# A nanobody interface with a Roseovarius Hpt domain-containing protein

The target is an Hpt domain-containing protein from Roseovarius: MLGEHHSEKMPESMRRGIETLRVKFVDEMDSRILSIEAAVADIRNYETCTEAASAIAIAAHNLAGLAPSLGFEEIGTVAAETEQLWEKVRENALLRQCSESERQPALAKVEALLDLLEKTLEEEPFALCAS

The starting binder is a nanobody, numbered sequentially along its chain: QVQLQESGGGLVQPGGSLRLSCAASGSISSFNMTGWYRQTPGNQRELVATIRFTGRIRYADSLKGRFTISRENAENTVYLQMNSLKPEDTAIYYCKYVGVVGYGGTEDYWGQGTQVTVSS

Folding the sequences together gives this model.
């Protein structure tokens, strides 16, 4: 507790910088949600959807990397799980081995991710600002 | 070019109702999200309600139960039914249409706004 005489405690300018990044992260949430939803819709409507599966995995990867550093730990966890499942779906689509038993859990997880992103929009003080 | 036409605003007494509509026309045939925002002078534009192509609806918490959003898919029109209007609902109401481009971005379209005035 007392070993923080160094400026390793978060300086005010860095705290404001992280808050700015949190606001931007939330401001871009509608775009993320819409893009993921579009990919999920294409998955549900097509036999082979390597592009859509890849887009979901990429979006999940980016969330898993960014969200925890901004204080959104649950998003980070669910996004990492989403990425892993959708990488498997994409790999199997490339091998023409897609099955409903693999797609069902992957769809459930990305829907859980979408629900969590939506909940975050509703709960953040900065989420009510429209651009 | 996408053109948005808002209508239905006006002057109403407290407790009254209005129905706003926003019709989209032009070269883009589908949208991933449509909705309504409002703005008072000196303040940021705030969410009122959105509806996504999946049917999922979101309202500002303070407006639940009084306002209802709906969409007419065949005519690319979104509606906002506003009941039990209060003076604090006085604002310019804007419709917003959003389309996804590929899987990586969106295009936002805004109407020019319609004034709603609730005066006692």
């Amino acid at each position: 507790m007392l070993g923080e005489h160094h400026s390793e405690k978060m300086p005010e300018s860095m705290r404001r910088g992280i808050e700015t990044l949190r606001v931007k992260f939330v401001d871009e949430m509608d775009s993320r949600i819409l893009s993921i939803e579009a990919a999920v819709a294409d998955i549900r409507n097509y036999e082979t959807c390597t592009e859509a599966a890849s887009a979901i995995a990429i979006a999940a990867h980016n969330l898993a990397g960014l969200a925890p550093s901004l204080g959104f730990e649950e998003i980070g966890t669910v996004a990492a799980e989403t990425e892993q499942l959708w990488e498997k779906v994409r790999e199997n689509a490339l091998l023409r081995q897609c099955s409903e038993s693999e797609r069902q859990p992957a769809l459930a997880k990305v829907e859980a991710l979408l629900d969590l992103l939506e909940k975050t929009l509703e709960e953040e003080p900065f989420a009510l600002c429209a651009s | 070019q996408v053109q948005l036409q808002e209508s239905g605003g006006g002057l109403v007494q407290p407790g009254g109702s209005l129905r706003l509509s926003c019709a989209a026309s032009g070269s883009i045939s589908s949208f991933n999200m449509t909705g309504w925002y409002r703005q008072t002078p000196g303040n940021q534009r705030e969410l009122v309600a959105t509806i996504r192509f999946t049917g999922r609806i979101r309202y500002a918490d303070s407006l639940k139960g009084r306002f209802t959003i709906s969409r007419e898919n065949a005519e690319n029109t979104v509606y906002l039914q506003m009941n039990s209007l209060k003076p604090e609902d006085t604002a310019i109401y804007y419709c917003k249409y959003v389309g996804v481009v590929g899987y990586g971005g969106t295009e936002d379209y805004w109407g020019q706004g319609t004034q709603v005035t609730v005066s006692s």

All structures and outcomes here are computed predictions, not measurements, and real binding may differ.

## CDR2 and CDR3 against the target's helices

Consider F53S in the binder's CDR2, which is predicted to worsen binding. The F53 ring rests against target E37, A38 and A41, whereas serine finds no lasting contact. Alanines leave room on a helix for a broad side chain, and serine is probably too small to cover that surface. The starting design remains the incumbent, the best design so far.

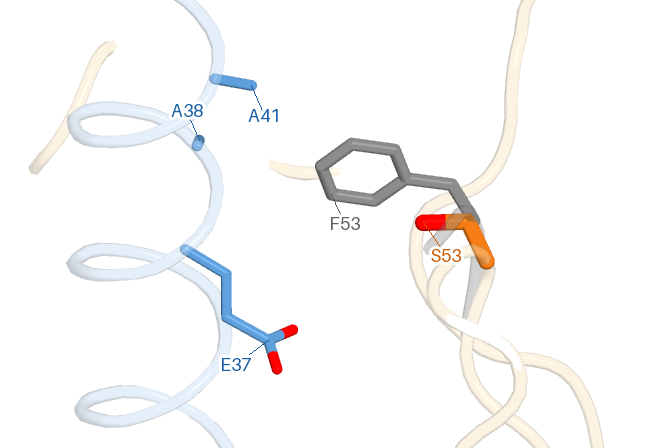
F53S beside target E37, A38 and A41, with the old side chain gray, the new one orange and target residues blue. Throughout, dashed lines are the polar contacts of just the one model drawn; the text follows the consensus of the predictions, so the two can differ.

With R52K+F53Q+V100I, the binder is expected to hold the target less firmly. K52 keeps the salt bridges to target E37 and E118 but leaves L34, while I100 touches the same residues as valine. Q53 loses the ring's contacts, echoing the first step. The pose also shifts, however, so the blame cannot be assigned to one substitution. None is kept.

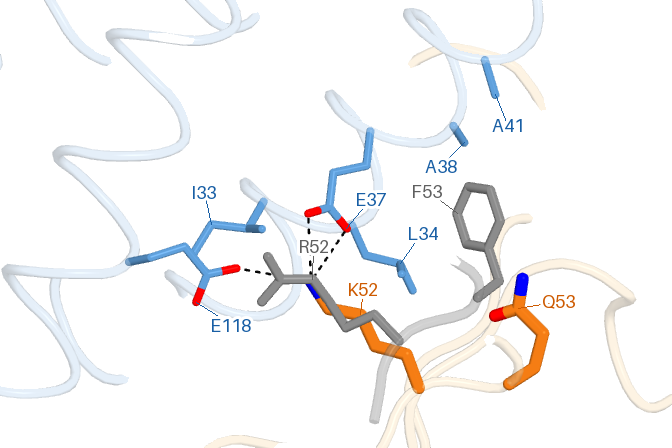
R52K+F53Q with target I33, L34, E37, A38, A41 and E118.

With R56A, the modelled binder appears to bind far less tightly, and the incumbent stands. Alanine cannot replace the salt bridge from R56 to target D115, and the bridge from binder R58 to target D30 disappears too. This single substitution suggests that a long, positive side chain at 56 helps secure CDR2 against an acidic surface.

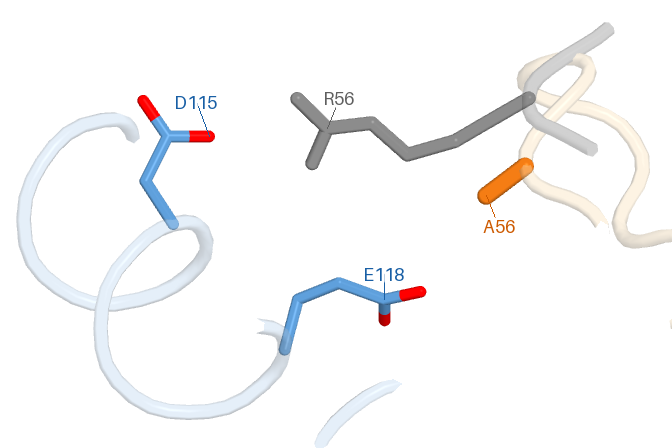
R56A with target D115 and E118.

The Y103S+G104R variant is one to drop, as it is predicted to bind far worse. In CDR3, Y103 lies across target A38, A39, D42, E51, A52 and A55, hydrogen bonding to D42 and, through its backbone, to S35. Serine retains only the contact with target A55. Position 104 merely grazes target S35 before and after, so losing the tyrosine is the likelier cause, though it is not tested alone.

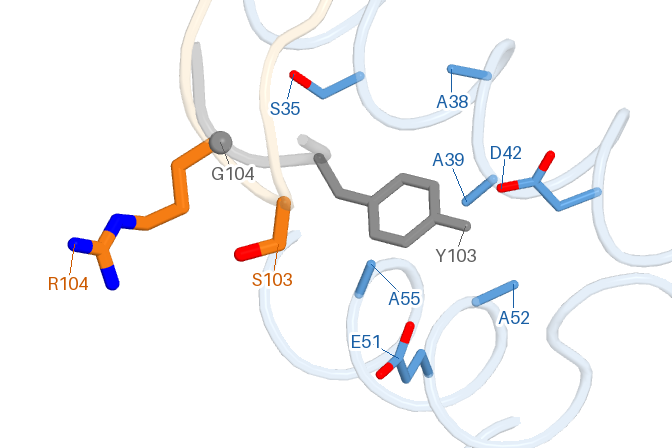
Y103S+G104R with target S35, A38, A39, D42, E51, A52 and A55.

In mutant F53R+R58H, computed binding is greatly diminished. Neither new side chain finds a steady partner, so both the ring's contacts and the salt bridge to target D30 are lost. The binder shifts, and its M33 and R52 come away from target L34. Arginine at 53 does not pair with target E37, a reminder that opposite charges also need suitable geometry. The pair is discarded.

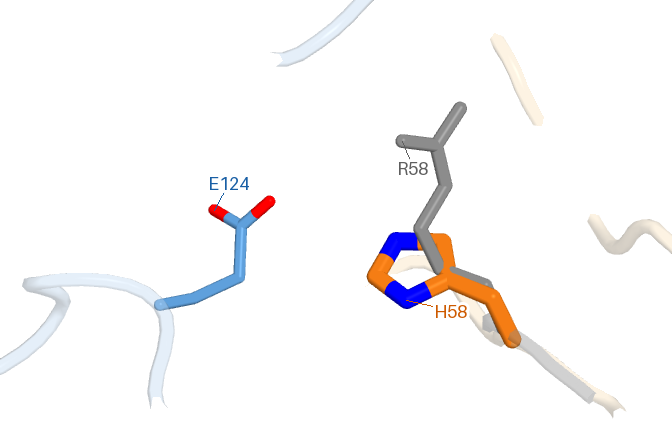
R58H with target E124, the old binder laid onto the new pose.

Note F53L+Y103R+T106I, which sharply weakens predicted affinity. This step replaces both aromatic rings that meet target A38, along with the threonine that touches target S31. The variant cannot be placed reliably on the target, so there are no new contacts to interpret. Removing both rings plausibly costs too much packing, and the starting design stays.

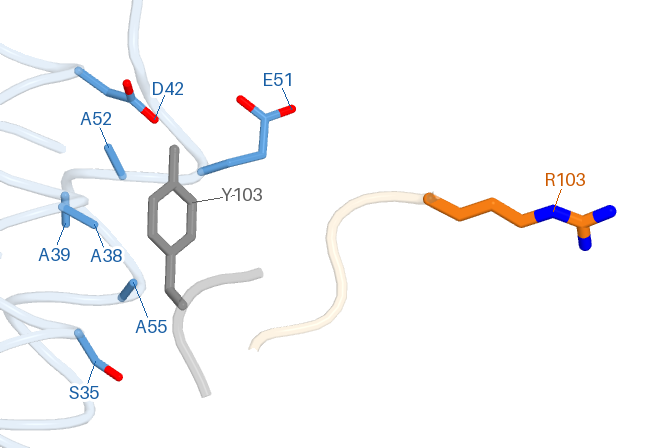
Y103R laid onto the earlier design's pose, near target A38, A39, D42, E51, A52 and A55.

## Around target E37 and the neighbouring acidic helix

Consider R52S+G105P, which is predicted to improve binding. R52 touches target L34 and forms salt bridges with E37 and E118; the smaller S52 simply hydrogen bonds to target E37. P105 has no steady contact, where glycine only brushed target S35. The pose shifts, bringing binder M33 against target I33, binder L47 against target L121, and binder Y37 into a hydrogen bond with target D30. Binder R58 leaves target D30, and binder V100 leaves target A38.

A shorter residue at 52 may let the binder settle more favorably, and proline may stiffen CDR3, but their effects cannot be separated. Both are carried forward in the new incumbent.

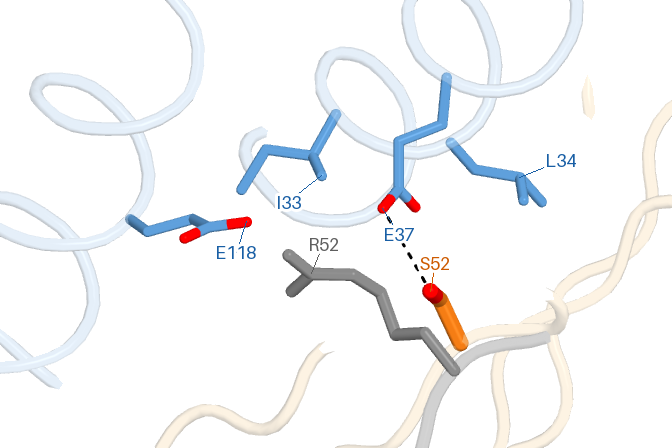
R52S with target I33, L34, E37 and E118.

With R56Y+V100T, the binder is expected to hold the target far less firmly. In the incumbent's pose, R56 forms salt bridges with target E37, E111, D115 and E118 and leans on L114. Tyrosine only skims target E37, while T100 keeps valine's contact with target L34. Binder R58, Y59 and D61 also lose contacts with target E122. As with R56A, a neutral side chain seems poorly suited to this acidic cluster, and the variant is set aside.

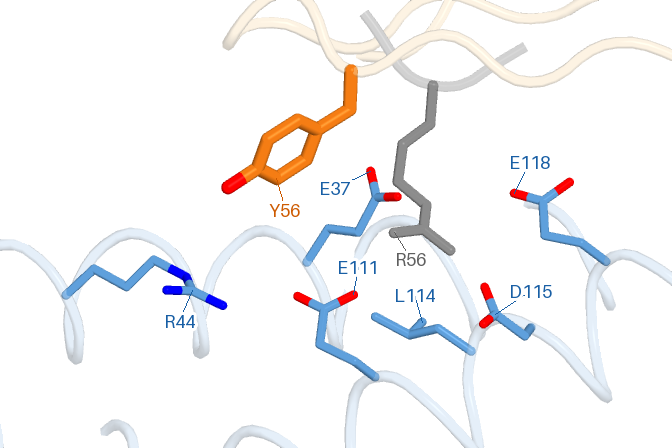
R56Y with target E37, R44, E111, L114, D115 and E118.

With S52R+Y103F+D108S, the modelled binder appears to bind much less tightly. R52 recovers its salt bridges, but the pose moves and binder M33 and L47 lose target I33 and L121. F103 keeps most of the tyrosine's packing but has no hydroxyl to bond with target D42, and S108 gives up only a faint contact with target S31. Either of the first two changes could explain the loss. The incumbent is unchanged.

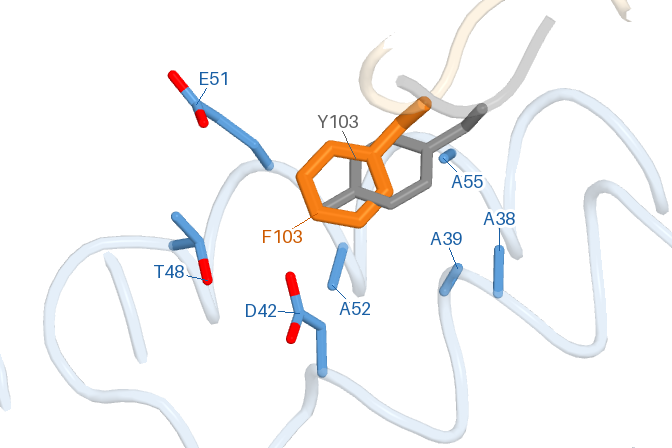
Y103F with target A38, A39, D42, T48, E51, A52 and A55.

The T54K variant is dropped, since it is predicted to bind worse. Threonine sits against target E37 and hydrogen bonds to it, whereas lysine makes a salt bridge. The binder shifts, pulling its M33 off target I33 and L34 and its Y37 off target D30. Accommodating the longer side chain seems to cost more than the charge pair returns.

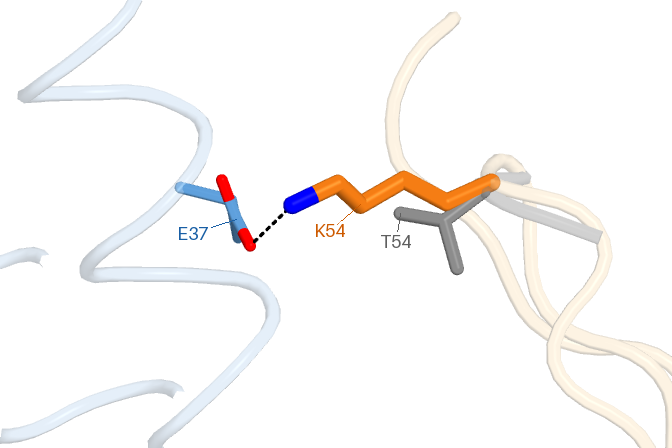
T54K with target E37, the old binder laid onto the new pose.

## The loops around target L34 and A38

In mutant N32F+D108N, computed binding is diminished. Old and new side chains alike make only glancing contact, position 32 with target L34 and position 108 with target S31. Elsewhere, binder F53 loses target L34, E37 and A38, while binder F31 gains target A41. The harm therefore looks indirect, perhaps a rearrangement of neighbouring loops, and neither substitution is kept.

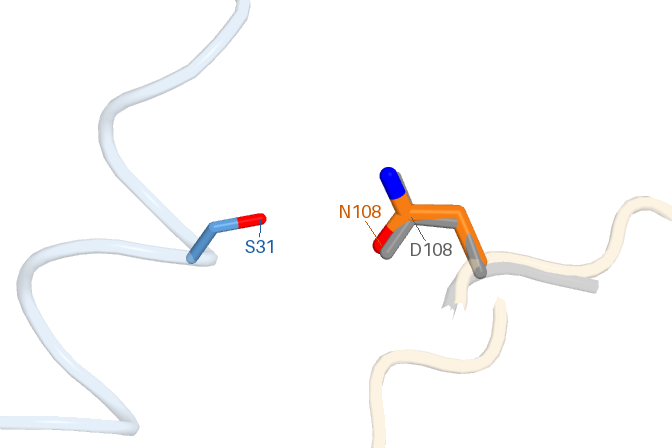
D108N with target S31.

Note F53L+G102E, which greatly weakens predicted affinity. The incumbent's F53 covers target L34, E37, A38 and A41, but leucine holds none of them steadily, suggesting that hydrophobicity without the ring's shape is insufficient. E102 finds no partner where glycine brushed target A38, and it adds negative charge near an acidic surface. Both may contribute, and both are discarded.

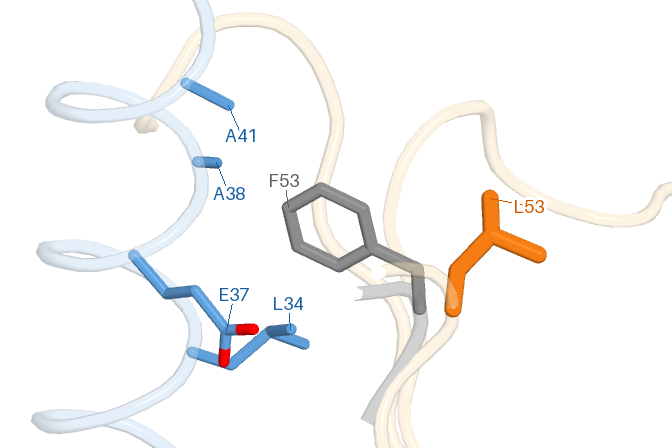
F53L with target L34, E37, A38 and A41.

Consider R56F+Y103V, which is predicted to worsen binding severely. Phenylalanine removes the charge facing the target's acidic cluster, and valine removes the ring and hydroxyl that meet target D42. No dependable pose emerges, so the explanation rests on the old contacts, though it agrees with earlier steps at both positions. The incumbent stays.

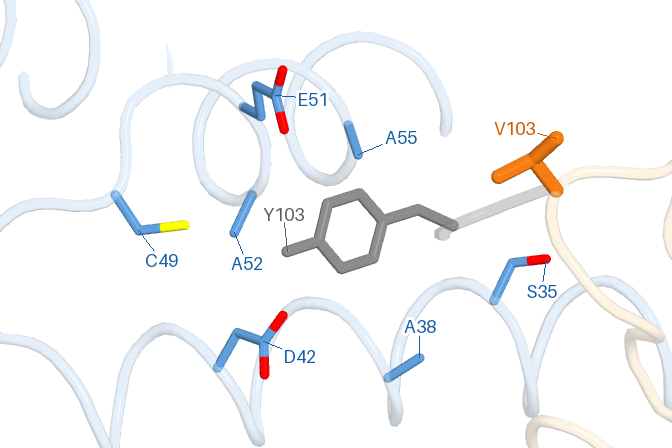
Y103V laid onto the earlier design's pose, near target S35, A38, D42, C49, E51, A52 and A55.

## The CDR2 strand beside target E118 and E122

With S52K+I57D, the binder is expected to hold the target much less firmly. K52 bridges to target E37 and E118, but binder M33 and L47 again lose target I33 and L121, as they do when arginine returns. D57 makes no lasting contact and puts an acid where isoleucine grazed target E122. The pattern suggests that a long residue at 52 disturbs the fit, although repulsion at 57 may contribute. The pair is not kept.

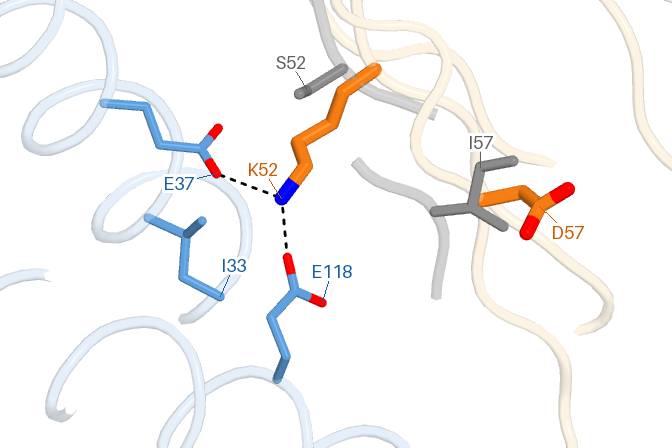
S52K+I57D with target I33, E37 and E118.

With N32M+R58F+K96Y, the modelled binder appears to bind far less tightly. N32 scarcely meets the target, but R58 now pairs with target E37 and E118, and K96 pairs with target D30. Losing both positive charges is a plausible cause, though the variant's placement is too uncertain to show what happens. The incumbent stands.

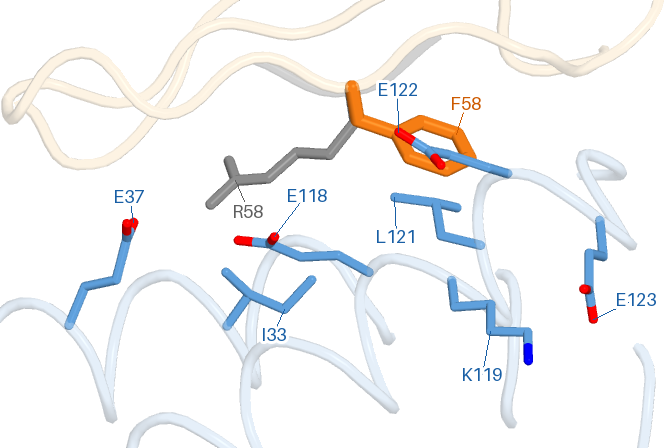
R58F laid onto the earlier design's pose, near target I33, E37, E118, L121 and E122.

The Y59M variant is a keeper, predicted to bind better. Both residues hydrogen bond to target E122 through the backbone, an interaction that needs no particular side chain. Binder R58 stops resting on target E122 and no new contact appears, so the contacts do not explain the gain. Y59M joins R52S+G105P in the incumbent.

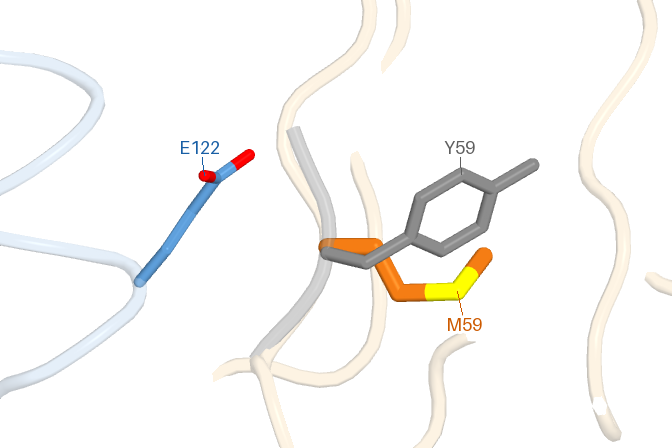
Y59M with target E122.

In mutant F31V+R58Y, computed binding is roughly preserved. V31 keeps the contact with target A38 and adds L34. Y58 lies against target I33, E118 and L121, as arginine does in this incumbent, and adds a hydrogen bond to target E37, while binder R56 loses its hold on that glutamate. Gains and losses may cancel, and the incumbent is retained.

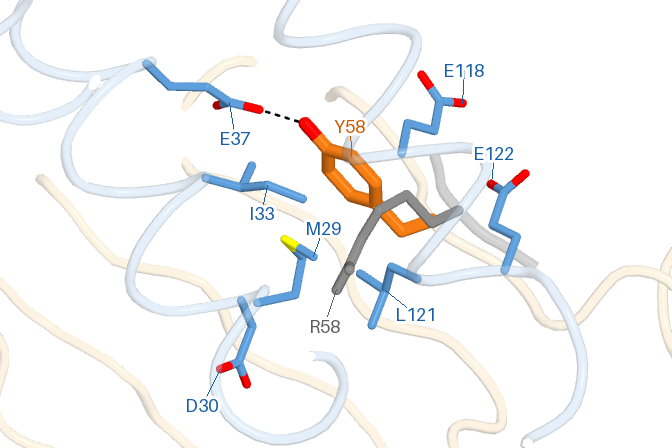
R58Y with target M29, D30, I33, E37, E118, L121 and E122.

Note I57L+R58T+V98I, which improves predicted affinity. L57, like isoleucine, stays at the margin of the interface. T58 keeps target E118 and trades I33 and L121 for E122, while the larger I98 reaches target D30 as well as L34. Binder L47 gains packing and a backbone hydrogen bond with target P125, and binder R56 gains target L114 but loses its salt bridge to target E37. A closer fit along this edge may explain the improvement, though no substitution is isolated. All are carried forward.

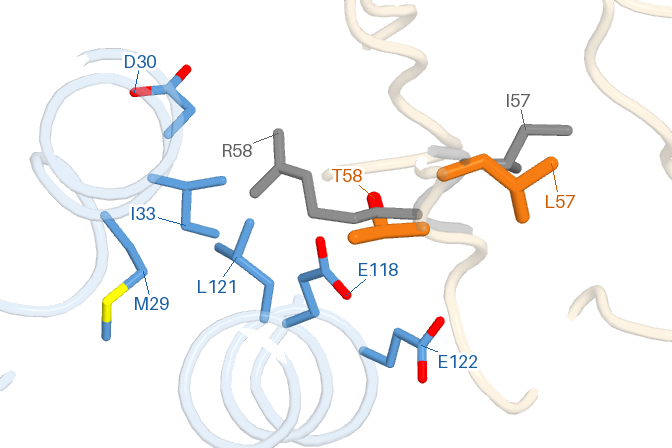
I57L+R58T with target M29, D30, I33, E118, L121 and E122.

## The whole interface

The best design carries R52S+I57L+R58T+Y59M+V98I+G105P. Its interface is modelled with confidence, and it is predicted to bind far better than the start.

Its sequence is: QVQLQESGGGLVQPGGSLRLSCAASGSISSFNMTGWYRQTPGNQRELVATISFTGRLTMADSLKGRFTISRENAENTVYLQMNSLKPEDTAIYYCKYIGVVGYGPTEDYWGQGTQVTVSS

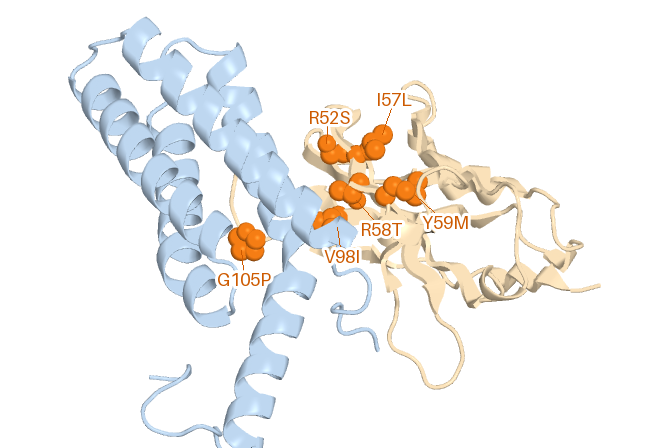
The final complex, with the target pale blue, the binder pale orange and side chains that differ from the start as orange spheres.

The predictions favor aromatic rings over the target's alanine-rich surface: binder F53 against target L34, A38 and A41, and binder Y103 against target A38, A39, A52 and A55, with its hydroxyl available to D42. They also favor arginine at binder position 56, facing target E111, D115 and E118. Single substitutions support F53 and R56, whereas the case for Y103 comes from combined ones.

Near target E37, the favored residues are small hydrogen bonders, binder S52 and T54. In the best design, binder M33, I98 and V100 supply hydrophobic contact around target L34, and binder Y37 and K96 engage target D30. Backbone hydrogen bonds extend the interface from binder M59 and D61 to target E122, and from binder L47 to target P125. Binder position 58 need not be charged in this setting.

The changes to avoid, on these predictions, are removing either ring, neutralizing position 56, and placing long positive side chains at 52 or 54. Even on this acidic target, an added salt bridge is not favored when it comes at the expense of the surrounding fit.